# Mutating a nanobody against a bacterial PIN domain nuclease

The target is a bacterial PIN domain nuclease: MNYLVDTHYLLWSLFSPENIGDKVKGILTKPQSIKFVSQITFWEISLKYSLGKLELSGITPSQLLLETEKAGYVIQEMHSEDLASFWQLPVMAGHRDPFDRLLIWQCMRHKLTFVSADKRAKDYCQHGLLLAE

The binder, a sequentially numbered nanobody, starts as: QVQLVESGGGLVQAGGSLRLSCAASESISSLHAIGWFRQAPGPEREFVATISLKSGRTYYRNSVKGRFTISRDNAKNTVYLQMNNMKPEDTAVYYCAALKGVGFYDEDEFDYWGQGTQVTVSS

A model of the two together, with the target as the first chain:
Amino acid sequence: MNYLVDTHYLLWSLFSPENIGDKVKGILTKPQSIKFVSQITFWEISLKYSLGKLELSGITPSQLLLETEKAGYVIQEMHSEDLASFWQLPVMAGHRDPFDRLLIWQCMRHKLTFVSADKRAKDYCQHGLLLAE
Amino acid sequence: QVQLVESGGGLVQAGGSLRLSCAASESISSLHAIGWFRQAPGPEREFVATISLKSGRTYYRNSVKGRFTISRDNAKNTVYLQMNNMKPEDTAVYYCAALKGVGFYDEDEFDYWGQGTQVTVSS
């Protein structure tokens, strides 16, 4: 089973594991599963860090990328076709965060099971999103 | 479940000072950060200041840098916002909010919120 984690679960798994419930902990520790994190997640992290909106316990986003790989995450590449085709993702009322919507789209295009705390992600399951719950 | 209670709001003349307090129902050392947001009349709540409860580092909105200071007292489970040289544009309801784990200092990322305290700066 191939999972893609959102930004919150990446950060929680590295810095705040007590915020992760038992079901998601089981997913993140399965030996047969591959856990992915998007390249877009690091762009979001780097942006928020530069704006003073994120504290990473004294490390930089570049160092976080290294820690992410050491933790067994595989970096999922964002291909130009993923970006260019984003217009095909249905617009959902009240769901506007471009980072979250792009992660959902990447999951749908690459058949990755999305691991997210965003309750609005369920609305995309009728359109082909695989959601870990 | 963390409960947050603000106090110290009120009326102040321009150029004056106030100190807001945010008392937490449990140890603040178990939280990642506590911050202050404010909402003037209008739709948007804006970031004011945050203190990391792990490192002690502070972060401020540019318009309040040099006038406001966020600080903590772990023994009292309280975070303070000292507001100096206040201006009429500082008039707002001030909310304290807490992050339990690592996250962004955006309004929609904070897990726990106080009920707010009114601050009014008269000219």

All structures and outcomes are computed predictions, not laboratory measurements.

## Gly101Leu + Val102Ile

In the binder's CDR3 loop, Gly101 grazes target Ser16 and Asn19, while Val102 lies against target Leu11 and Phe15. Relative to the start, Gly101Leu + Val102Ile is predicted to bind better. Leu101 meets target Trp12 and Asn19; Ile102 keeps valine's packing but loses a backbone hydrogen bond to target Ser16. Extra buried hydrophobic surface probably helps, and this becomes the working design.

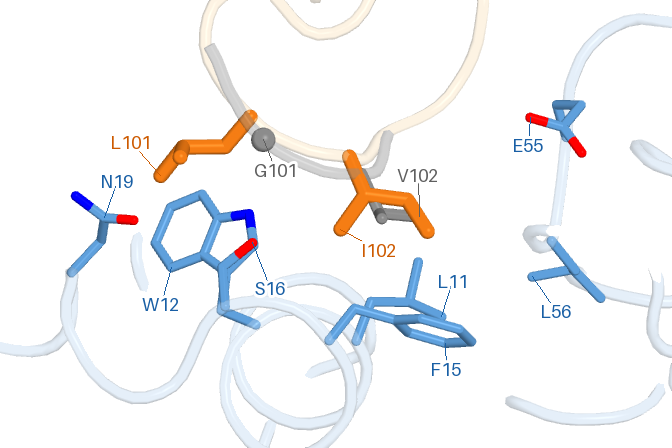
Gly101Leu + Val102Ile (old side chains gray, new orange) near target Leu11, Trp12, Phe15 and Asn19 (blue). Dashes in these pictures mark polar contacts in a single prediction; the description keeps to bonds found in a majority of the models.

## Ser29Leu + Leu101Gly + Tyr105Phe + Asp108Leu

This variant removes the new leucine and alters Tyr105, which touches target Lys53, along with two residues lacking stable contacts. The predicted verdict is reduced binding. Phe105 preserves tyrosine's contacts, but Gly101 only brushes target Trp12 and Asn19, and binder Ser52 leaves target Glu55. Lost packing is the likely cost.

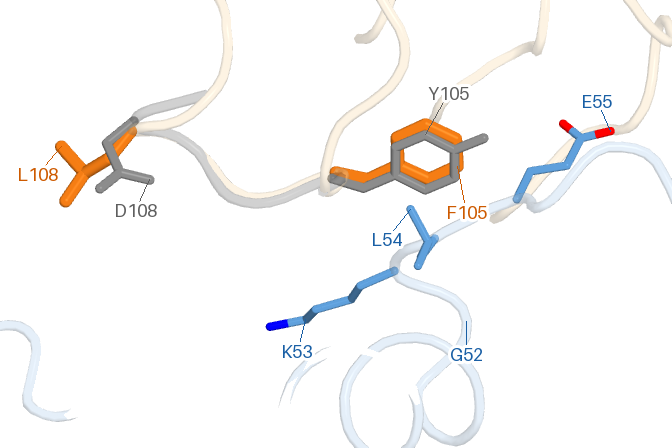
Tyr105Phe + Asp108Leu with target Gly52 through Glu55.

## Tyr105Ala + Asp106Ser

Tyr105 pairs its backbone with target Lys53, and Asp106 forms salt bridges with target Lys48 and Lys53. Shrinking both brings a large predicted loss in affinity. No reliable complex emerges, plausibly because ring and charge disappear together.

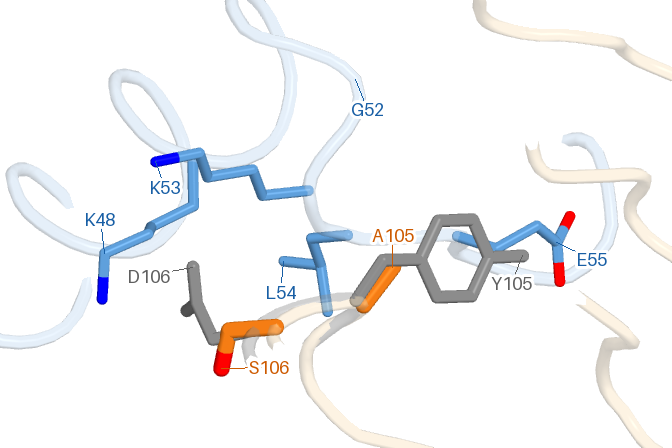
Tyr105Ala + Asp106Ser with target Lys48 and Lys53.

## Ser52Arg + Tyr59Pro + Leu101Ile + Phe104Gln

Ser52 and Tyr59 in CDR2 touch target Glu55, Leu101 meets target Trp12, and Phe104 nestles among target Thr7, Glu44, Ile45, Lys48 and Leu54. With all four mutated, the binding prediction is strongly unfavorable. The binder's placement is uncertain, though exchanging an enclosed ring for polar glutamine is one suspect.

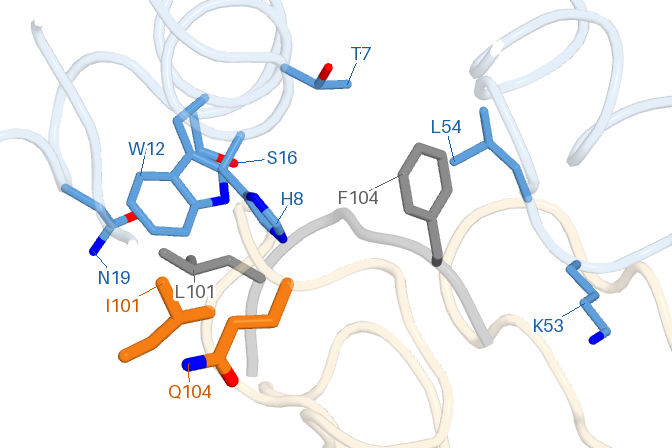
Leu101Ile + Phe104Gln overlaid on the earlier pose, with target Thr7, Trp12, Asn19 and Leu54.

## Ser55Gly + Tyr105His

Ser55 skims target Glu55, and Tyr105 rests on target Lys53. Glycine and histidine here give an impaired binder in the prediction. His105 keeps the backbone bond and adds target Leu54, and other contacts appear nearby, so the contacts do not explain the decline.

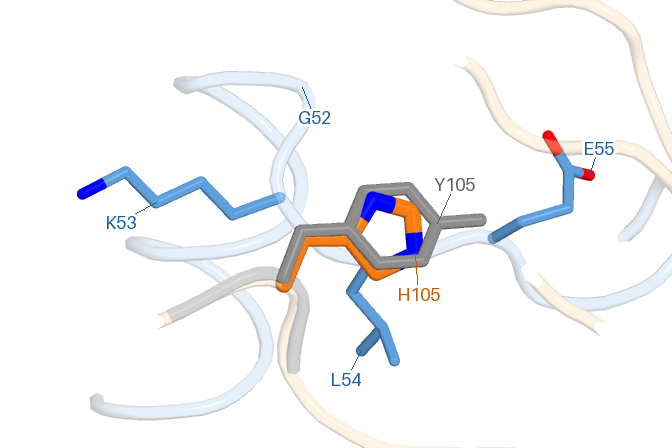
Tyr105His with target Gly52 through Glu55.

## Ser55Asn + Arg57Asn + Tyr105Phe + Glu109Asp

Ser55 and Arg57 scarcely reach target Glu55, Tyr105 contacts target Lys53, and Glu109 hydrogen-bonds to target His8. Against the working design, this variant is predicted to bind better. Both asparagines hydrogen-bond to target Glu55, Phe105 extends across target Leu54 and Glu55, and Asp109 retains target His8. Binder His32 and Phe104 also gain packing. Amide donors suit a carboxylate and may explain the gain, although no mutation is isolated. All four carry forward.

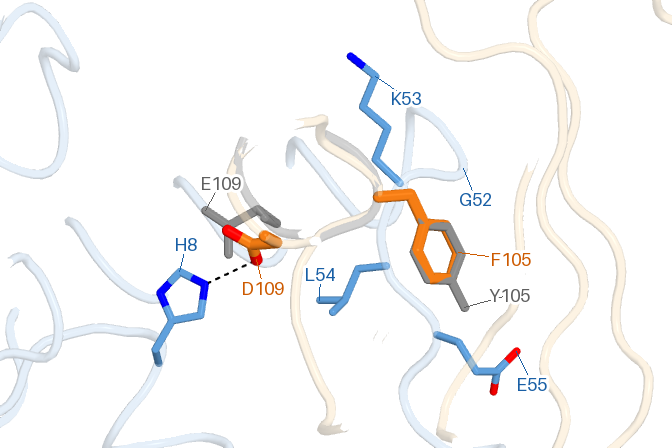
Tyr105Phe + Glu109Asp with target His8 and Gly52 through Glu55.

## Gly103Asp + Asp109Thr

Gly103 lightly touches target His8, Lys53 and Leu54, while Asp109 bonds to that histidine. The computed verdict on mutating both is sharply reduced binding. No dependable pose results; perhaps position 103 has no room for a charged side chain.

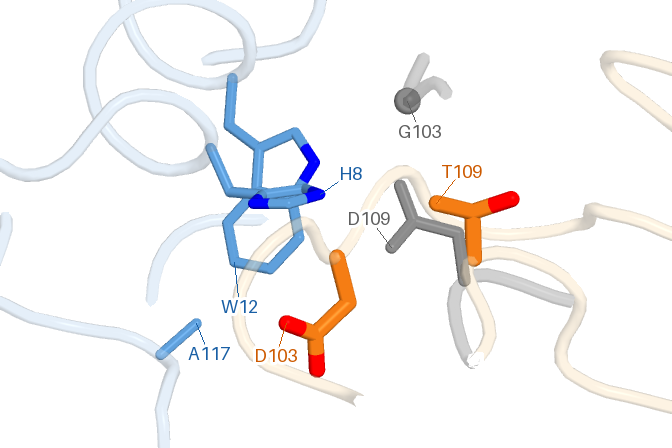
Gly103Asp + Asp109Thr overlaid on the earlier pose, with target His8 and Trp12.

## Ser52Asn + Leu101Gly + Ile102Pro + Asp111Ala

Ser52 touches target Glu55, Leu101 and Ile102 engage target Trp12, and Asp111 has no lasting partner. The variant shows a large loss in modelled affinity. Its geometry is unresolved, but proline lacks an amide hydrogen and could disrupt the backbone bond to target Trp12.

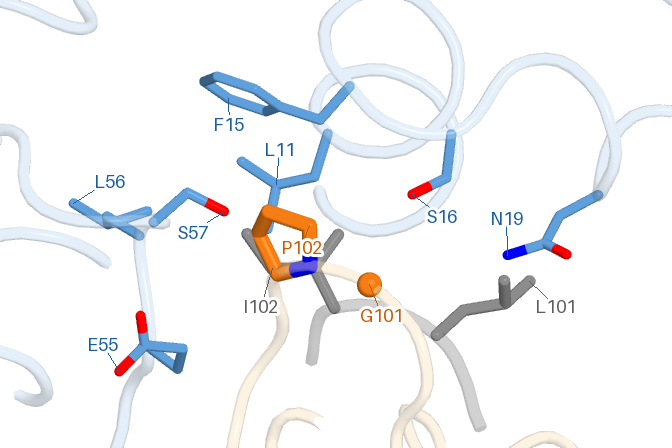
Leu101Gly + Ile102Pro with target Leu11, Phe15 and Asn19.

## Ile34Met + Leu101Gly + Ile102Pro + Asp106Phe

The same glycine and proline now accompany mutations of Ile34, outside the interface, and Asp106, partner of the target lysines. Predicted binding is strongly unfavorable. Again there is no trustworthy pose, which casts suspicion on the shared pair, although removing the acid may contribute.

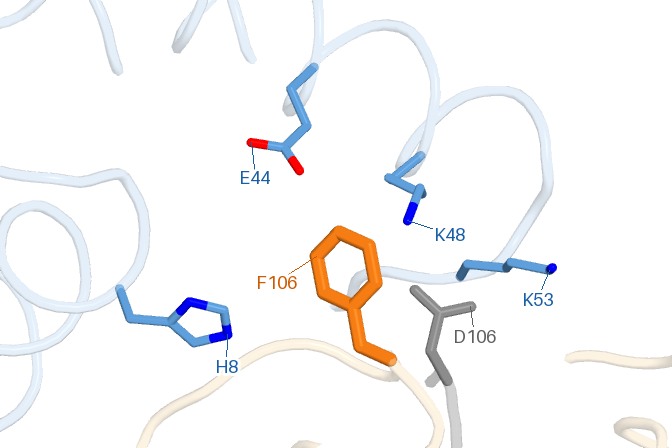
Asp106Phe overlaid on the earlier pose, with target Lys48 and Lys53.

## Ser52Ala + Leu101Phe

Ser52 sits against target Glu55, and Leu101 against target Trp12 and Asn19. Ser52Ala + Leu101Phe registers as an improved binder in the prediction. Ala52 keeps serine's contact, while Phe101 spreads over target Ser16, Glu18 and Asn19. Binder Ile102 trades packing against target Leu56 for Trp12. The broader ring may cover this mostly helical surface better, and both mutations join the working design.

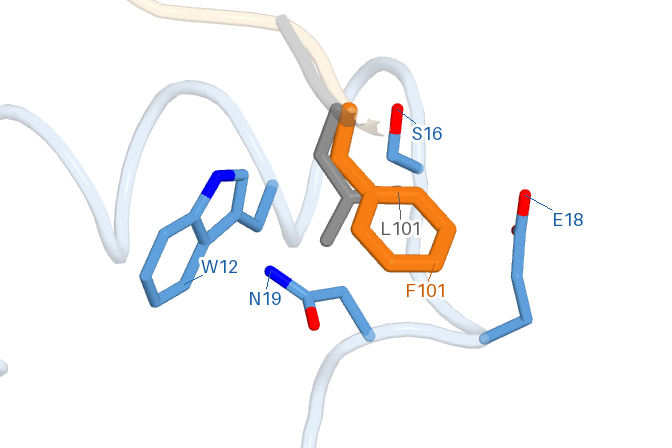
Leu101Phe with target Trp12, Ser16, Glu18 and Asn19.

## Asn55Thr + Phe101Tyr + Phe104Tyr + Asp109Gly

Asn55 and Asp109 hydrogen-bond to target Glu55 and His8, respectively; Phe101 covers target Asn19, and Phe104 adjoins target Glu44. Compared with the working design, predicted binding is worse. Tyr104 gains a hydrogen bond to target Glu44, but both earlier bonds vanish, as does the bridge from Asp106 to target Lys53. These losses probably outweigh the addition.

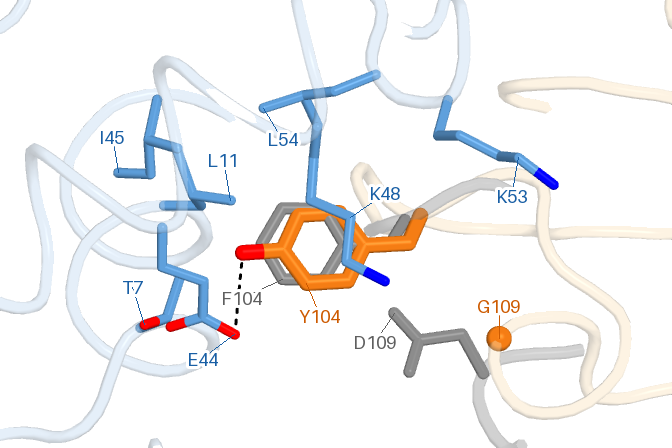
Phe104Tyr + Asp109Gly with target Thr7, Glu44, Lys48 and Leu54.

## Phe101Met + Phe105Leu

Aliphatic side chains replace the rings lying on target Ser16, Glu18 and Asn19 and on target Lys53 through Glu55. The expected result is reduced binding. Met101 shifts to target Trp12 and Asn19, and Leu105 retains only target Lys53, suggesting that flat rings cover these surfaces better.

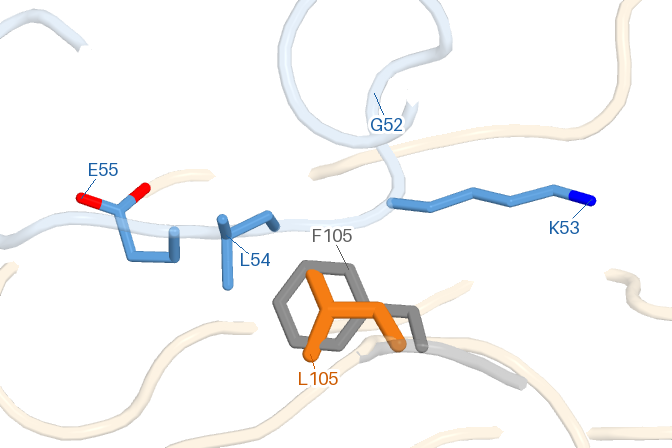
Phe105Leu with target Gly52 through Glu55.

## His32Arg + Ala52Lys + Asp106Glu + Asp109Met

His32 and Ala52 border target Glu55, while the aspartates hold target Lys48, Lys53 and His8. Lengthening all four causes a steep loss in computed affinity. The complex cannot be placed reliably; crowding may override any attraction between the new positive charges and target Glu55.

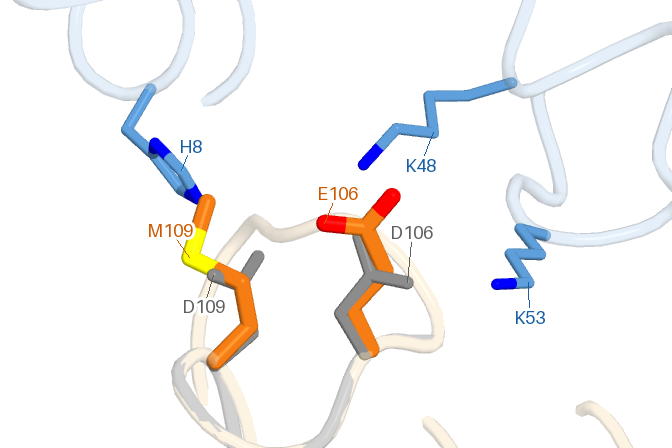
Asp106Glu + Asp109Met overlaid on the earlier pose, with target His8, Lys48 and Lys53.

## His32Lys + Tyr59Leu + Ile102Tyr + Phe104Asn

His32 and Tyr59 contact target Glu55, Ile102 meets target Leu11, Trp12 and Phe15, and Phe104 fills the site beside target Leu54. For this combination, the binding forecast is highly unfavorable. With no credible pose, disruption of the hydrophobic anchors at 102 and 104 remains an inference.

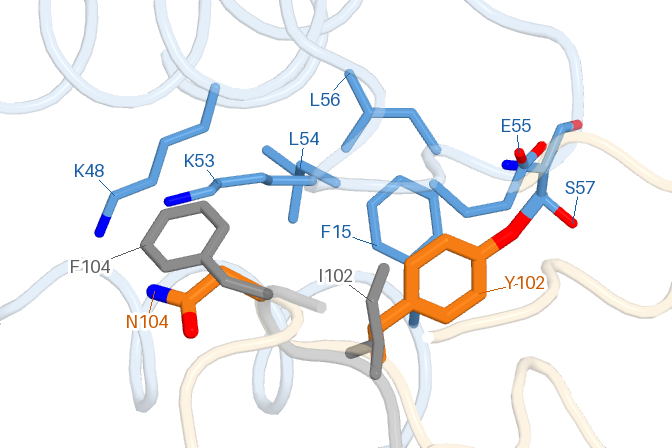
Ile102Tyr + Phe104Asn with target Phe15, Lys48 and Leu54.

## Ala52His + Phe101Arg + Ile102Leu + Phe105Trp

Ala52 and Phe105 touch target Glu55, while Phe101 and Ile102 span the target surface from Leu11 to Asn19. The variant is predicted to be a severely impaired binder. Arg101 bonds to the backbone of target Asn19, but Leu102 loses packing against target Trp12, Trp105 against target Leu54, and His32 against target Glu55. Poorer shape matching seems likely.

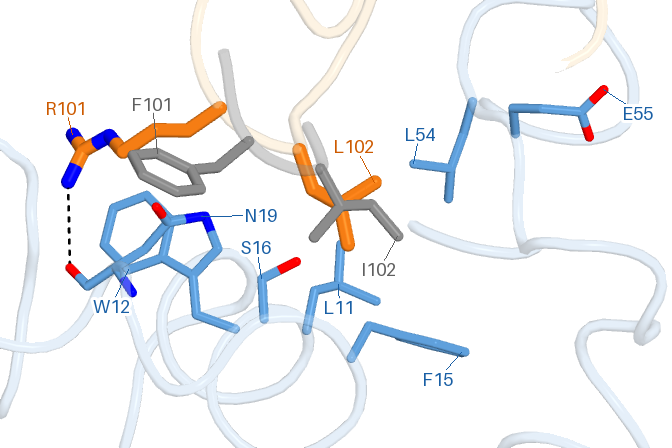
Phe101Arg + Ile102Leu with target Leu11, Trp12, Phe15 and Asn19.

## Ala52Val + Tyr59Phe + Phe104Tyr + Phe105Tyr

Ala52, Tyr59 and Phe105 surround target Glu55, and Phe104 reaches target Thr7. Against the working design, modelled binding is far worse. Tyr104 hydrogen-bonds to target Glu44 and Tyr105 to the backbone of target Glu55. However, Phe59 cannot form tyrosine's hydrogen bond, and packing against target Thr7 and Trp12 is lost. The added hydroxyls may not repay the cost of accommodating them.

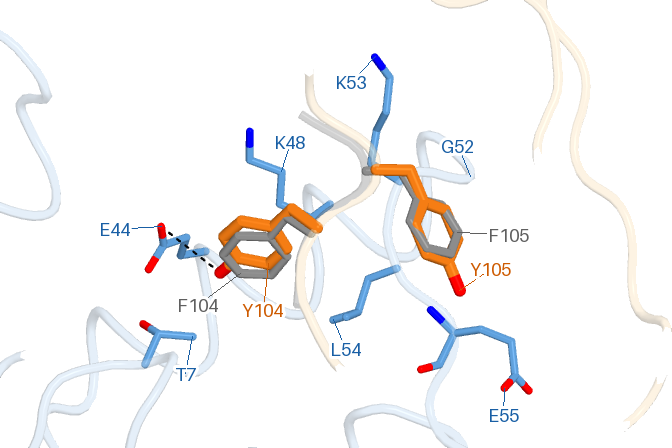
Phe104Tyr + Phe105Tyr with target Thr7, Glu44, Lys53 and Glu55.

## Phe101Tyr + Phe105Met

Phe101 covers target Ser16, Glu18 and Asn19, and Phe105 lines target Lys53 through Glu55. The predicted verdict on this pair is weaker binding. Both replacements keep those contacts, so the cost may be indirect: Tyr59 loses packing against target Glu55, and Asp106 its bridge to target Lys53.

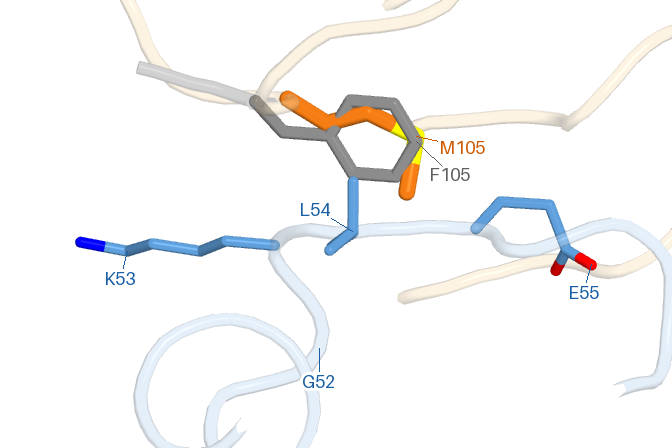
Phe105Met with target Gly52 through Glu55.

## Tyr59Gln + Phe104Leu + Asp106Thr + Asp109Asn

Tyr59 bonds to target Glu55, Phe104 and Asp109 touch target His8, and Asp106 pairs with the target lysines. The variant shows a large predicted drop in affinity. Asn109 still bonds to target His8, but Gln59 loses target Glu55, Leu104 misses target Thr7 and Glu44, and Thr106 disengages. Lost charge pairing and packing probably combine.

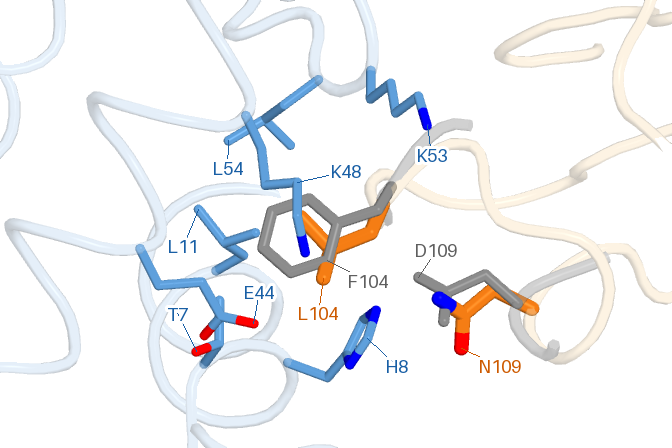
Phe104Leu + Asp109Asn with target Thr7, His8, Glu44 and Leu54.

## Ser52Ala + Ser55Asn + Arg57Asn + Gly101Phe + Val102Ile + Tyr105Phe + Glu109Asp

The best design, predicted to bind far better than the start, is: QVQLVESGGGLVQAGGSLRLSCAASESISSLHAIGWFRQAPGPEREFVATIALKNGNTYYRNSVKGRFTISRDNAKNTVYLQMNNMKPEDTAVYYCAALKFIGFFDEDDFDYWGQGTQVTVSS

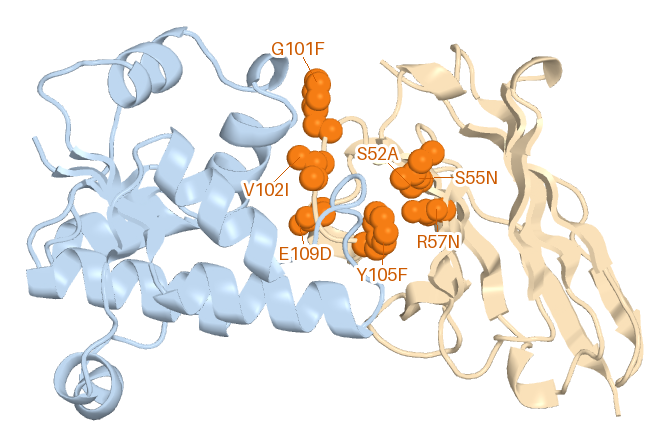
The final complex, with the target pale blue, the binder pale orange and mutated side chains as orange spheres.

The predictions favor a closely fitted hydrophobic CDR3: phenylalanine at 101 over target Ser16, Glu18 and Asn19, isoleucine at 102 against target Leu11, Trp12 and Phe15, and phenylalanines at 104 and 105 around target Leu54. Aspartates suit 106, facing target Lys48 and Lys53, and 109, facing target His8. Around target Glu55, they favor a small residue at 52, histidine at 32 and neutral hydrogen-bond donors at 55, 57 and 59.

They disfavor variants carrying bulk at 52, glycine at 101, proline at 102, aspartate at 103, or replacements for Phe104 or Asp106. Because every variant combines mutations, these single-position preferences remain inferences.